# Editing a minibinder against a sigma70 factor

The target is an RNA polymerase sigma70 factor from Bacilli, or possibly one domain of it. Sigma factors direct bacterial RNA polymerase to promoters.

Target sequence: MDKQILQAIRQKQELGVTLLLEHYGGLLNAIVRKYIAGRPQEMEECMADIVVAIWYHIDDFDATKNDFKNWIAVIAKFKAIDRLRKIERQQTTVELPEQLATTQDVELDWHTILRQLPQKEQEIFQKYYFEGLAAKEIAQHYQTKASWVHNKLSRSRQKLRTLFLKDEV

Starting minibinder, 79 residues: EKEEEEEAAIVFLLFSSEIARAVASGPLSDREIVALALRKFRRKIGSPSPRALFFFSVLVRVFIRILRFERRERRRRRR

Here is the predicted structure of the unmutated complex.
Amino acid sequence: MDKQILQAIRQKQELGVTLLLEHYGGLLNAIVRKYIAGRPQEMEECMADIVVAIWYHIDDFDATKNDFKNWIAVIAKFKAIDRLRKIERQQTTVELPEQLATTQDVELDWHTILRQLPQKEQEIFQKYYFEGLAAKEIAQHYQTKASWVHNKLSRSRQKLRTLFLKDEV
Amino acid sequence: EKEEEEEAAIVFLLFSSEIARAVASGPLSDREIVALALRKFRRKIGSPSPRALFFFSVLVRVFIRILRFERRERRRRRR
């Protein structure tokens, strides 16, 4: 897993961020929580700072001299301490105006990828992710259980994840 | 738990082009872009868990930072 994360981040693939957070997000969050507990938005900002630091400094990581887990843990600690210092100097409460953004269907990269799924899985994926139907509503459409729909979505996500990681063959 | 994170990652990919355009076209602050993306995520998933919301929010914040930094470094024409 570390090799996949490293390669994706070195190649500036967006999936590298997703893999890093899926595999190490718990570790990084635990470190951040030691310094910034009880401040959810600041923890999210700190996590983003950590990931960005990893993203831009990945070529500084030397696997022959350090363990990747230890390397990212050190970055997380320093970023959490830096964030705590900023919080102690600032009080920032920002209520963002709600902005009605029109949802645009994002069909770009998805058309090629989705065609790799069986037709029924494509339909279920479309209804759930693009049309916003709940699994129960989709299950009613197919006269089945919500658990069946969740199972299909889980399998579809796994297939798409594999295809996305390979990028292009 | 991992299933929720995988779902959030897929939804992020769905919105990534829209997020990129919002960053590029410019009137919204990073916080406003995050708030809008989270609103869309809640509408897409219905009742996402706090864990899924956290994961999605971090993804969006990372992506915005990368897009803004890379624009400064590359100085390419964009439309």

The site is largely helical. In the starting design, binder helix 3 lies across the target's nonpolar Leu21, Met47, Val51, Val52 and Trp55, beside its acidic Glu44, Glu45 and Asp49. Binder helices 1 and 2 reach other target residues, including Trp110, Tyr129 and Arg157.

All structures and outcomes here come from computer prediction, not from laboratory measurement. Each step edits the best design so far, called the current lead, and is compared with it.

## Step 1: R21Y, I45M and F55L

Q: Would R21Y, I45M and F55L be a step backward for this binder?

A: No, more like standing still in predicted binding, so the starting design remains the current lead. Binder Phe55 rests against target Thr18, Leu21 and Glu22, whereas the smaller leucine keeps only Leu21. Binder Tyr21 just grazes the target, and Met45 finds no lasting partner. The pose shifts and helix 1 loses some packing, which suggests those contacts are dispensable.

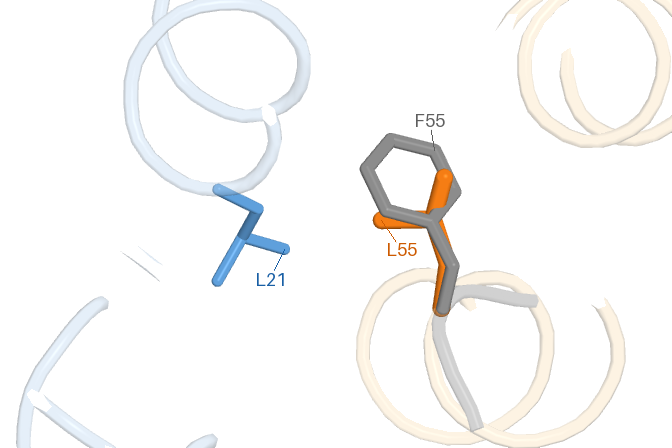
F55L beside target Leu21, with the old side chain gray, the new one orange and the target blue. These views use one predicted model apiece and draw its polar contacts as dashes; the description keeps to bonds found in a majority of the models.

## Step 2: I66D

Q: If the I66D variant were made, would it lose grip on the target?

A: Yes, its predicted grip would loosen greatly, and the edit is dropped. Binder Ile66 sits against target Trp55, but with aspartate there the binder cannot be placed reliably. The likely cost is putting a charge where a nonpolar side chain covers an aromatic ring.

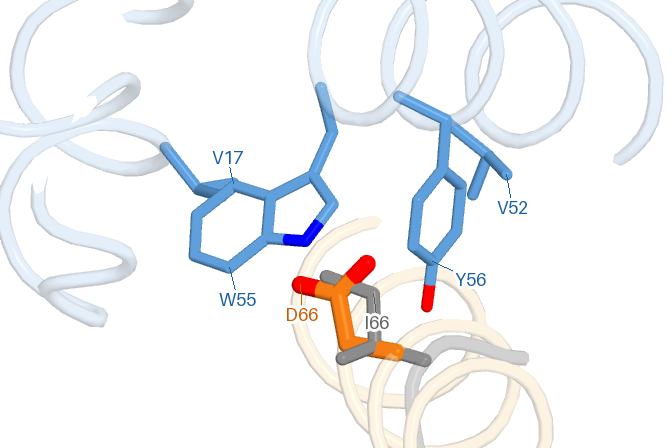
I66D among target Val17, Val52, Trp55 and Tyr56.

## Step 3: I10L, L13I and E70L

Q: How does binding shift, if at all, with I10L, L13I and E70L?

A: Predicted binding shifts sharply downward, so the current lead stays. Before the edits, binder Ile10 meets target Phe125 and Arg157, binder Leu13 meets target Trp110 and Phe164, and binder Glu70 brushes target Tyr56. The variant has no dependable pose, so its contacts cannot show which edit does the harm.

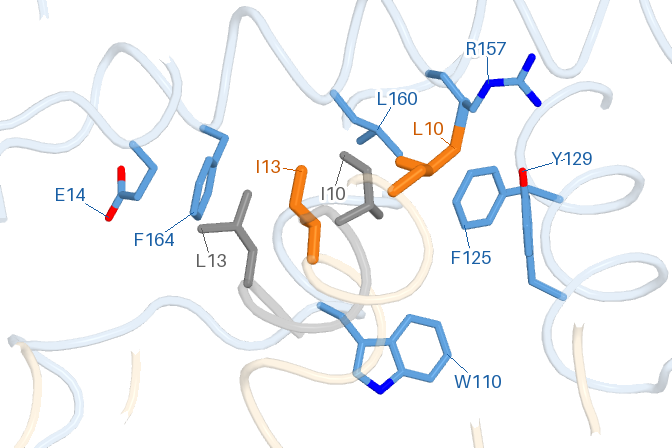
I10L and L13I with target Trp110, Phe125, Arg157 and Phe164.

## Step 4: E5V and R65K

Q: Do E5V and R65K make this a weaker binder?

A: Not weaker; predicted to be stronger, in fact, and both edits carry forward. Binder Glu5 only skims target Leu21 and Glu22, while valine settles against both, plausibly adding nonpolar contact and removing repulsion. Binder Lys65 keeps arginine's salt bridges to target Glu45 and Asp49. The pose also shifts, and binder Glu70 gains a hydrogen bond to target Tyr56. This step alone cannot separate the edits.

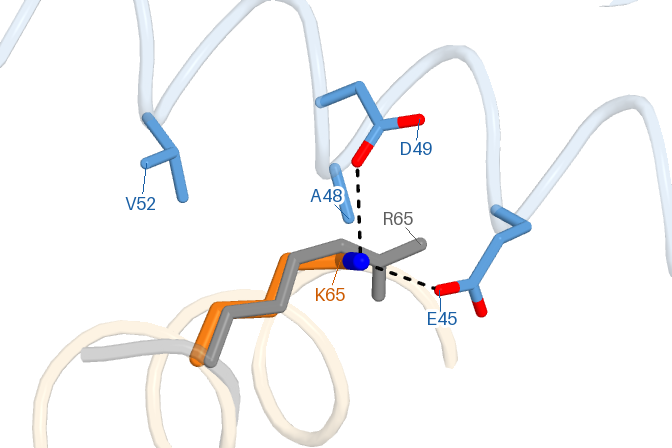
R65K with target Glu45, Ala48, Asp49 and Val52.

## Step 5: I10W and K65Y

Q: Would I10W and K65Y set this binder back?

A: Yes, predicted binding worsens greatly, and neither edit is kept. In the current lead, binder Ile10 touches target Tyr129, and binder Lys65 pairs with target Glu45 and Asp49. Tyrosine cannot form those salt bridges and tryptophan may be too bulky, but the variant's placement is too uncertain to confirm either explanation.

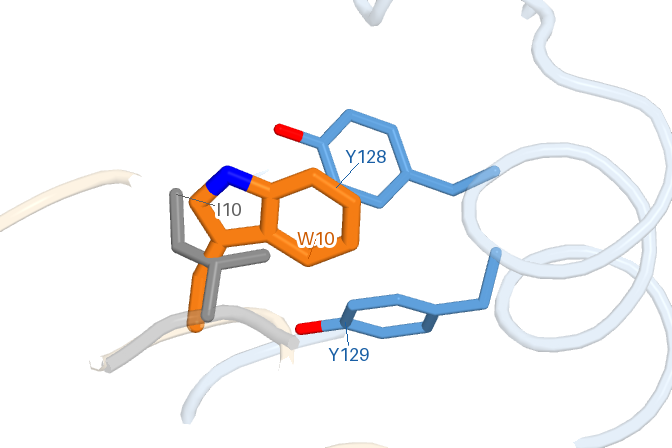
I10W beside target Tyr128 and Tyr129.

## Step 6: E6N, S17N and R21P

Q: With E6N, S17N and R21P, would the binder lose grip?

A: Yes, its modelled grip would loosen, so the current lead stands. As the pose shifts, binder residue 6 leaves target Glu22 for Phe130, and binder Asn17 gains a hydrogen bond to target Arg161. These contacts do not explain the loss. Binder Pro21 has no stable target partner, but proline could disturb helix 1.

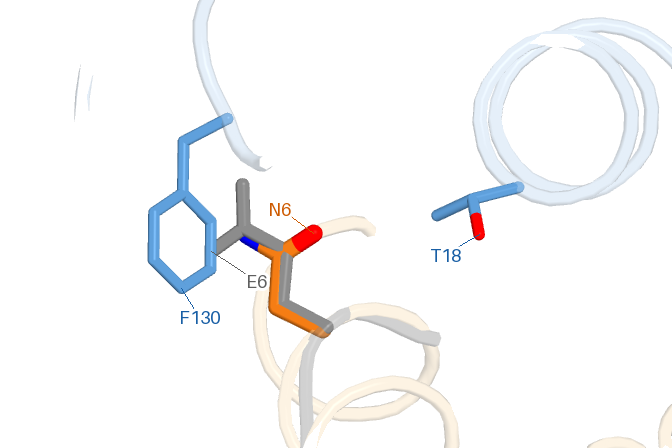
E6N with target Thr18 and Phe130.

## Step 7: V58F

Q: Can you tell me how binding shifts, if at all, with V58F?

A: It shifts far downward in the prediction, and the edit is discarded. Binder Val58 fits against target Glu44 and Met47, whereas phenylalanine leaves the complex without a trustworthy arrangement. The ring is probably too large for this spot in the middle of the interface.

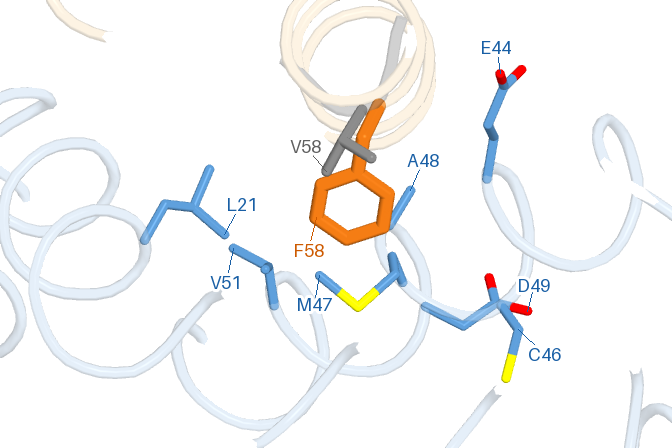
V58F among target Leu21, Glu44, Met47, Ala48 and Val51.

## Step 8: F55Y

Q: Might you tell me whether F55Y makes this a weaker binder?

A: Not weaker; it is computed to be stronger and becomes the current lead. Binder Tyr55 lies against target Leu21 and Gly25, just as phenylalanine does, although the pose shifts. The added hydroxyl may suit a partly exposed position, but the unchanged partners leave the gain unexplained.

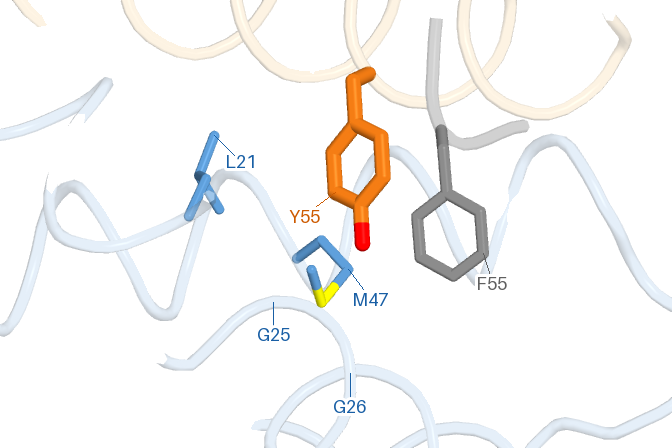
F55Y with target Leu21, Gly25, Gly26 and Met47.

## Step 9: S57A

Q: Would S57A be a step backward?

A: No, predicted binding more or less stands still, and the current lead keeps serine. Binder Ser57 donates a hydrogen bond to target Glu44. Alanine loses the bond but still touches that residue, so the bond appears to add little, perhaps because water can replace it.

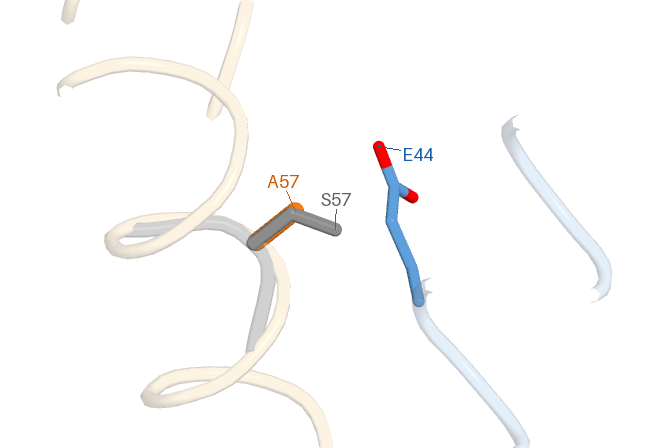
S57A beside target Glu44.

## Step 10: L13A, K44H and F69D

Q: If L13A, K44H and F69D were made, would the binder lose grip?

A: Yes, its grip is expected to loosen severely, and the edits are dropped. Binder residue 13 loses target Phe164, and binder residue 44 loses its faint contact with target Tyr129 and Phe130. In the shifted pose, binder Asp69 still meets target Tyr56, though a short acid probably suits that ring less well than phenylalanine. No single edit can be blamed.

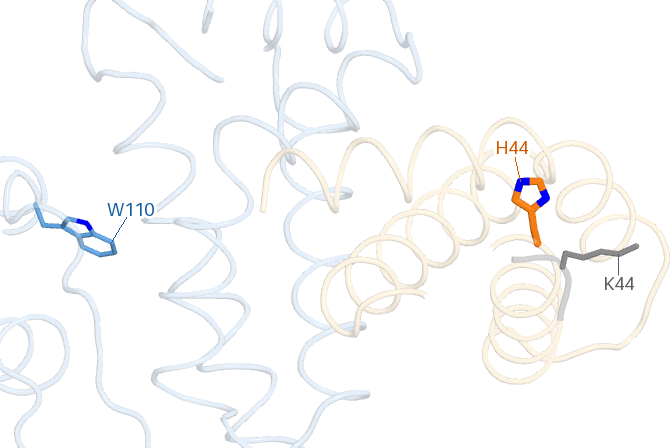
K44H with target Trp110.

## Step 11: E1D, V58T and F69L

Q: How, if at all, does binding shift with E1D, V58T and F69L?

A: Computed binding shifts downward, leaving the current lead in place. Binder Asp1 lacks glutamate's hydrogen bond to the backbone of target Gly26. Binder Thr58, more polar than valine, keeps target Met47 but loses Glu44. Binder Leu69 gives up target Tyr56 and only grazes Val52. Any of these losses could contribute.

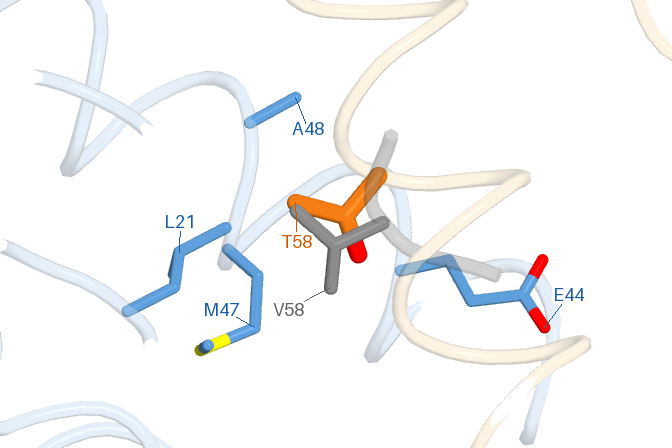
V58T among target Leu21, Glu44, Met47 and Ala48.

## Step 12: I45Y and Y55D

Q: Do I45Y and Y55D make this a weaker binder?

A: Yes, a much weaker one by prediction, so neither is kept. Binder residue 45 loses target Tyr129, and binder residue 55 loses target Leu21 and Gly25. The pose shifts, and binder Val5 comes off target Leu21 and Glu22. Aspartate is plausibly a poor cover for this nonpolar patch, although I45Y may share the blame.

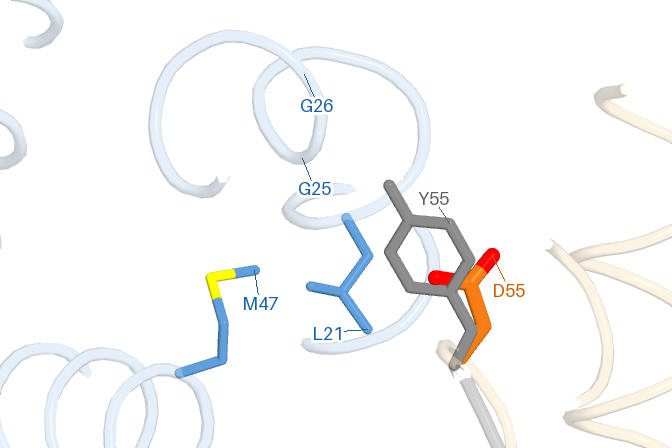
Y55D with target Leu21, Gly25, Gly26 and Met47.

## Step 13: K65R

Q: Would K65R be a step backward for this binder?

A: No, modelled binding stays about level, and lysine remains. Either side chain bridges to target Glu45 and Asp49 while lying over Ala48 and Val52, though arginine also approaches the target's positive Arg83. Because this reversal changes so little, E5V is the likelier source of the gain in step 4.

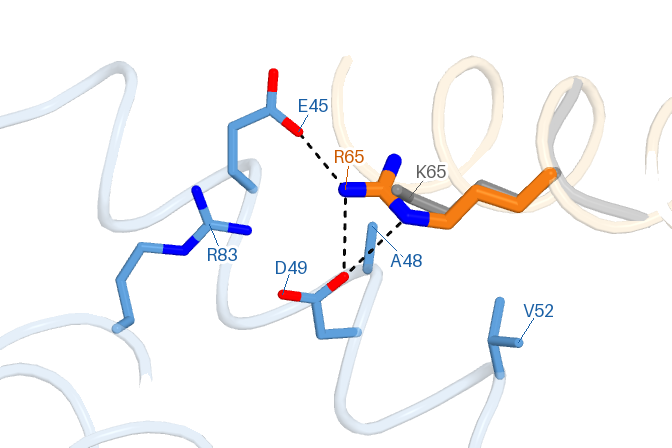
K65R with target Glu45, Ala48, Asp49, Val52 and Arg83.

## Step 14: R61K

Q: If the R61K variant were made, would it lose grip?

A: Yes, its predicted grip would loosen, so arginine stays. Binder Lys61 preserves the salt bridges to target Glu44 and Glu45 but no longer reaches Ala48, while contacts elsewhere come and go. Charge alone seems insufficient here: arginine's longer reach and broad, flat tip may fit the surface better.

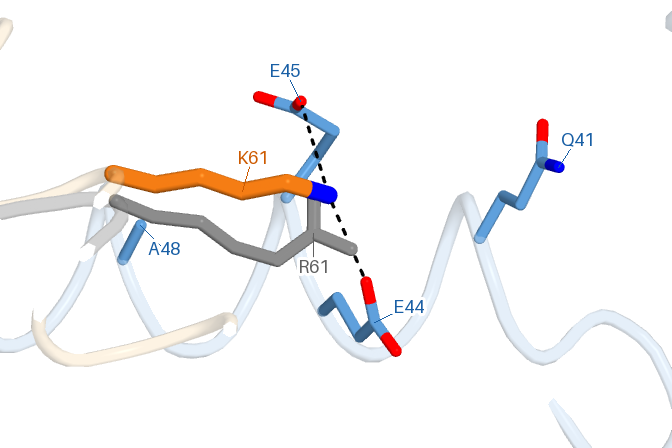
R61K with target Gln41, Glu44, Glu45 and Ala48.

## Step 15: K2R, E6R and F69R

Q: Could you tell me how binding shifts, if at all, with K2R, E6R and F69R?

A: Predicted binding shifts upward, and this variant becomes the current lead. Binder Glu6 sits near the like charge of target Glu22, whereas arginine forms a salt bridge with it. Binder Arg2 and Arg69 keep their predecessors' contacts with target Glu22 and Tyr56, respectively. Turning repulsion into attraction is a plausible explanation, though E6R is not tested alone.

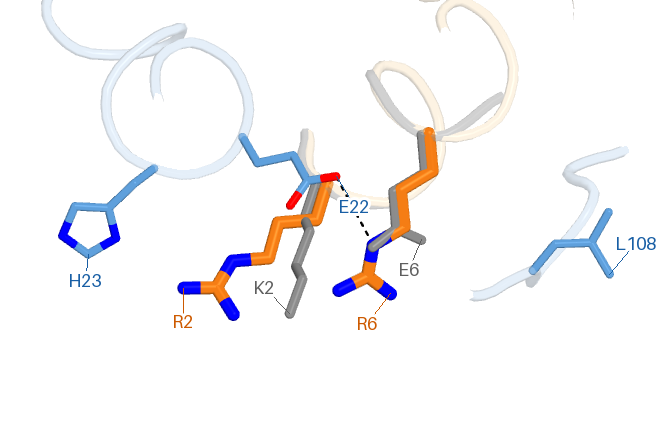
E6R and K2R with target Glu22, His23 and Leu108.

## Step 16: E1D, S16R and S17G

Q: Might E1D, S16R and S17G make this a weaker binder?

A: Not weaker; stronger in the prediction, and all three carry forward. Binder Ser16 has no lasting partner, but the longer, positive arginine reaches target Glu14 in a salt bridge. Binder residue 1 still only brushes target Gly25 and Gly26, and binder residue 17 still makes no regular contact. The new bridge may account for the gain, but the edits arrive together and the pose moves.

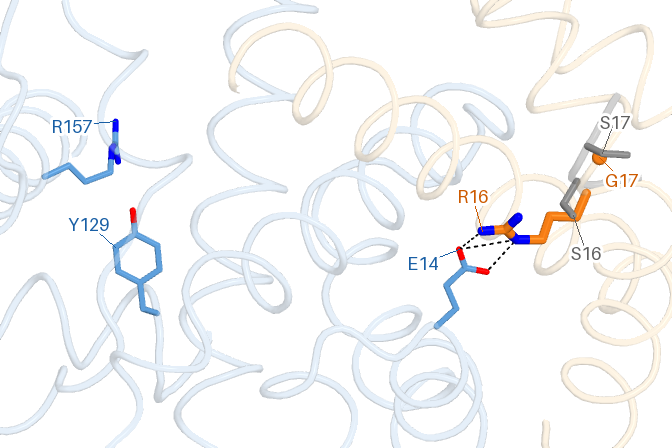
S16R and S17G with target Glu14, Tyr129 and Arg157.

## Step 17: R6Y and F12A

Q: Would R6Y and F12A set this binder back?

A: Yes, predicted binding worsens, and the current lead stays. Binder Tyr6 touches target Thr18 and Glu22, but offers the latter a hydrogen bond in place of a salt bridge. Binder Ala12 loses phenylalanine's glancing contact with target Glu14. Either the lost charge pairing or the lost ring could be responsible.

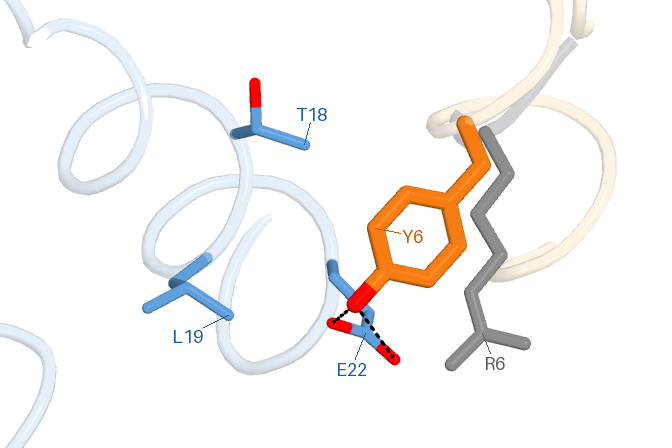
R6Y with target Thr18, Leu19 and Glu22.

## The resulting design

The best design overall comes from step 16. It carries E1D, K2R, E5V, E6R, S16R, S17G, F55Y, R65K and F69R, and is predicted to bind far better than the start, with a confidently modelled interface.

Final sequence: DREEVREAAIVFLLFRGEIARAVASGPLSDREIVALALRKFRRKIGSPSPRALFYFSVLVRVFIKILRRERRERRRRRR

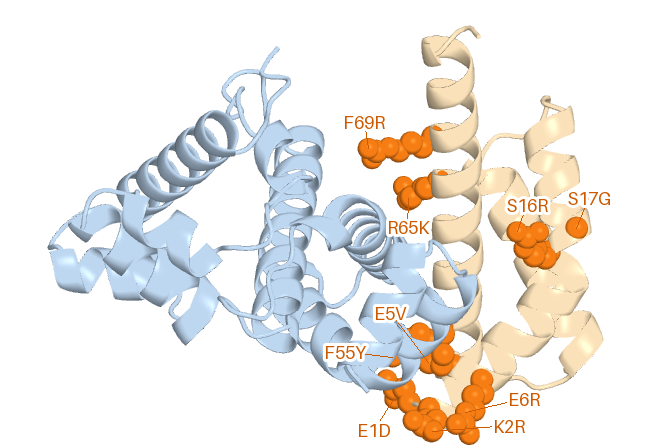
The whole final complex, with the target pale blue, the binder pale orange and side chains that differ from the start as orange spheres.

## What this target wants from a binder

The predictions favor an interface carried by binder helix 3. They prefer a compact nonpolar residue at binder position 58 against target Met47, a hydrophobic one at 66 against target Trp55, and tyrosine at 55 over target Leu21 and Gly25. Binder Phe54, Leu59, Val62 and Phe63 complete this face but are never varied. At binder position 69, both phenylalanine and arginine can lie against target Tyr56.

They also favor positive side chains facing the target's acids: arginine at binder position 61 for target Glu44 and Glu45, and lysine or arginine at 65 for target Glu45 and Asp49. On helix 1, the favored designs place binder Val5 on target Leu21, and binder Arg6 and Arg16 opposite target Glu22 and Glu14, although that evidence comes from combined edits.

The predictions argue against a bulky ring at binder position 58, aspartate at 66 and lysine at 61. With less certainty, they also discourage acids at binder positions 55 and 69, proline within helix 1, and giving up the positive charge at 6 or 65.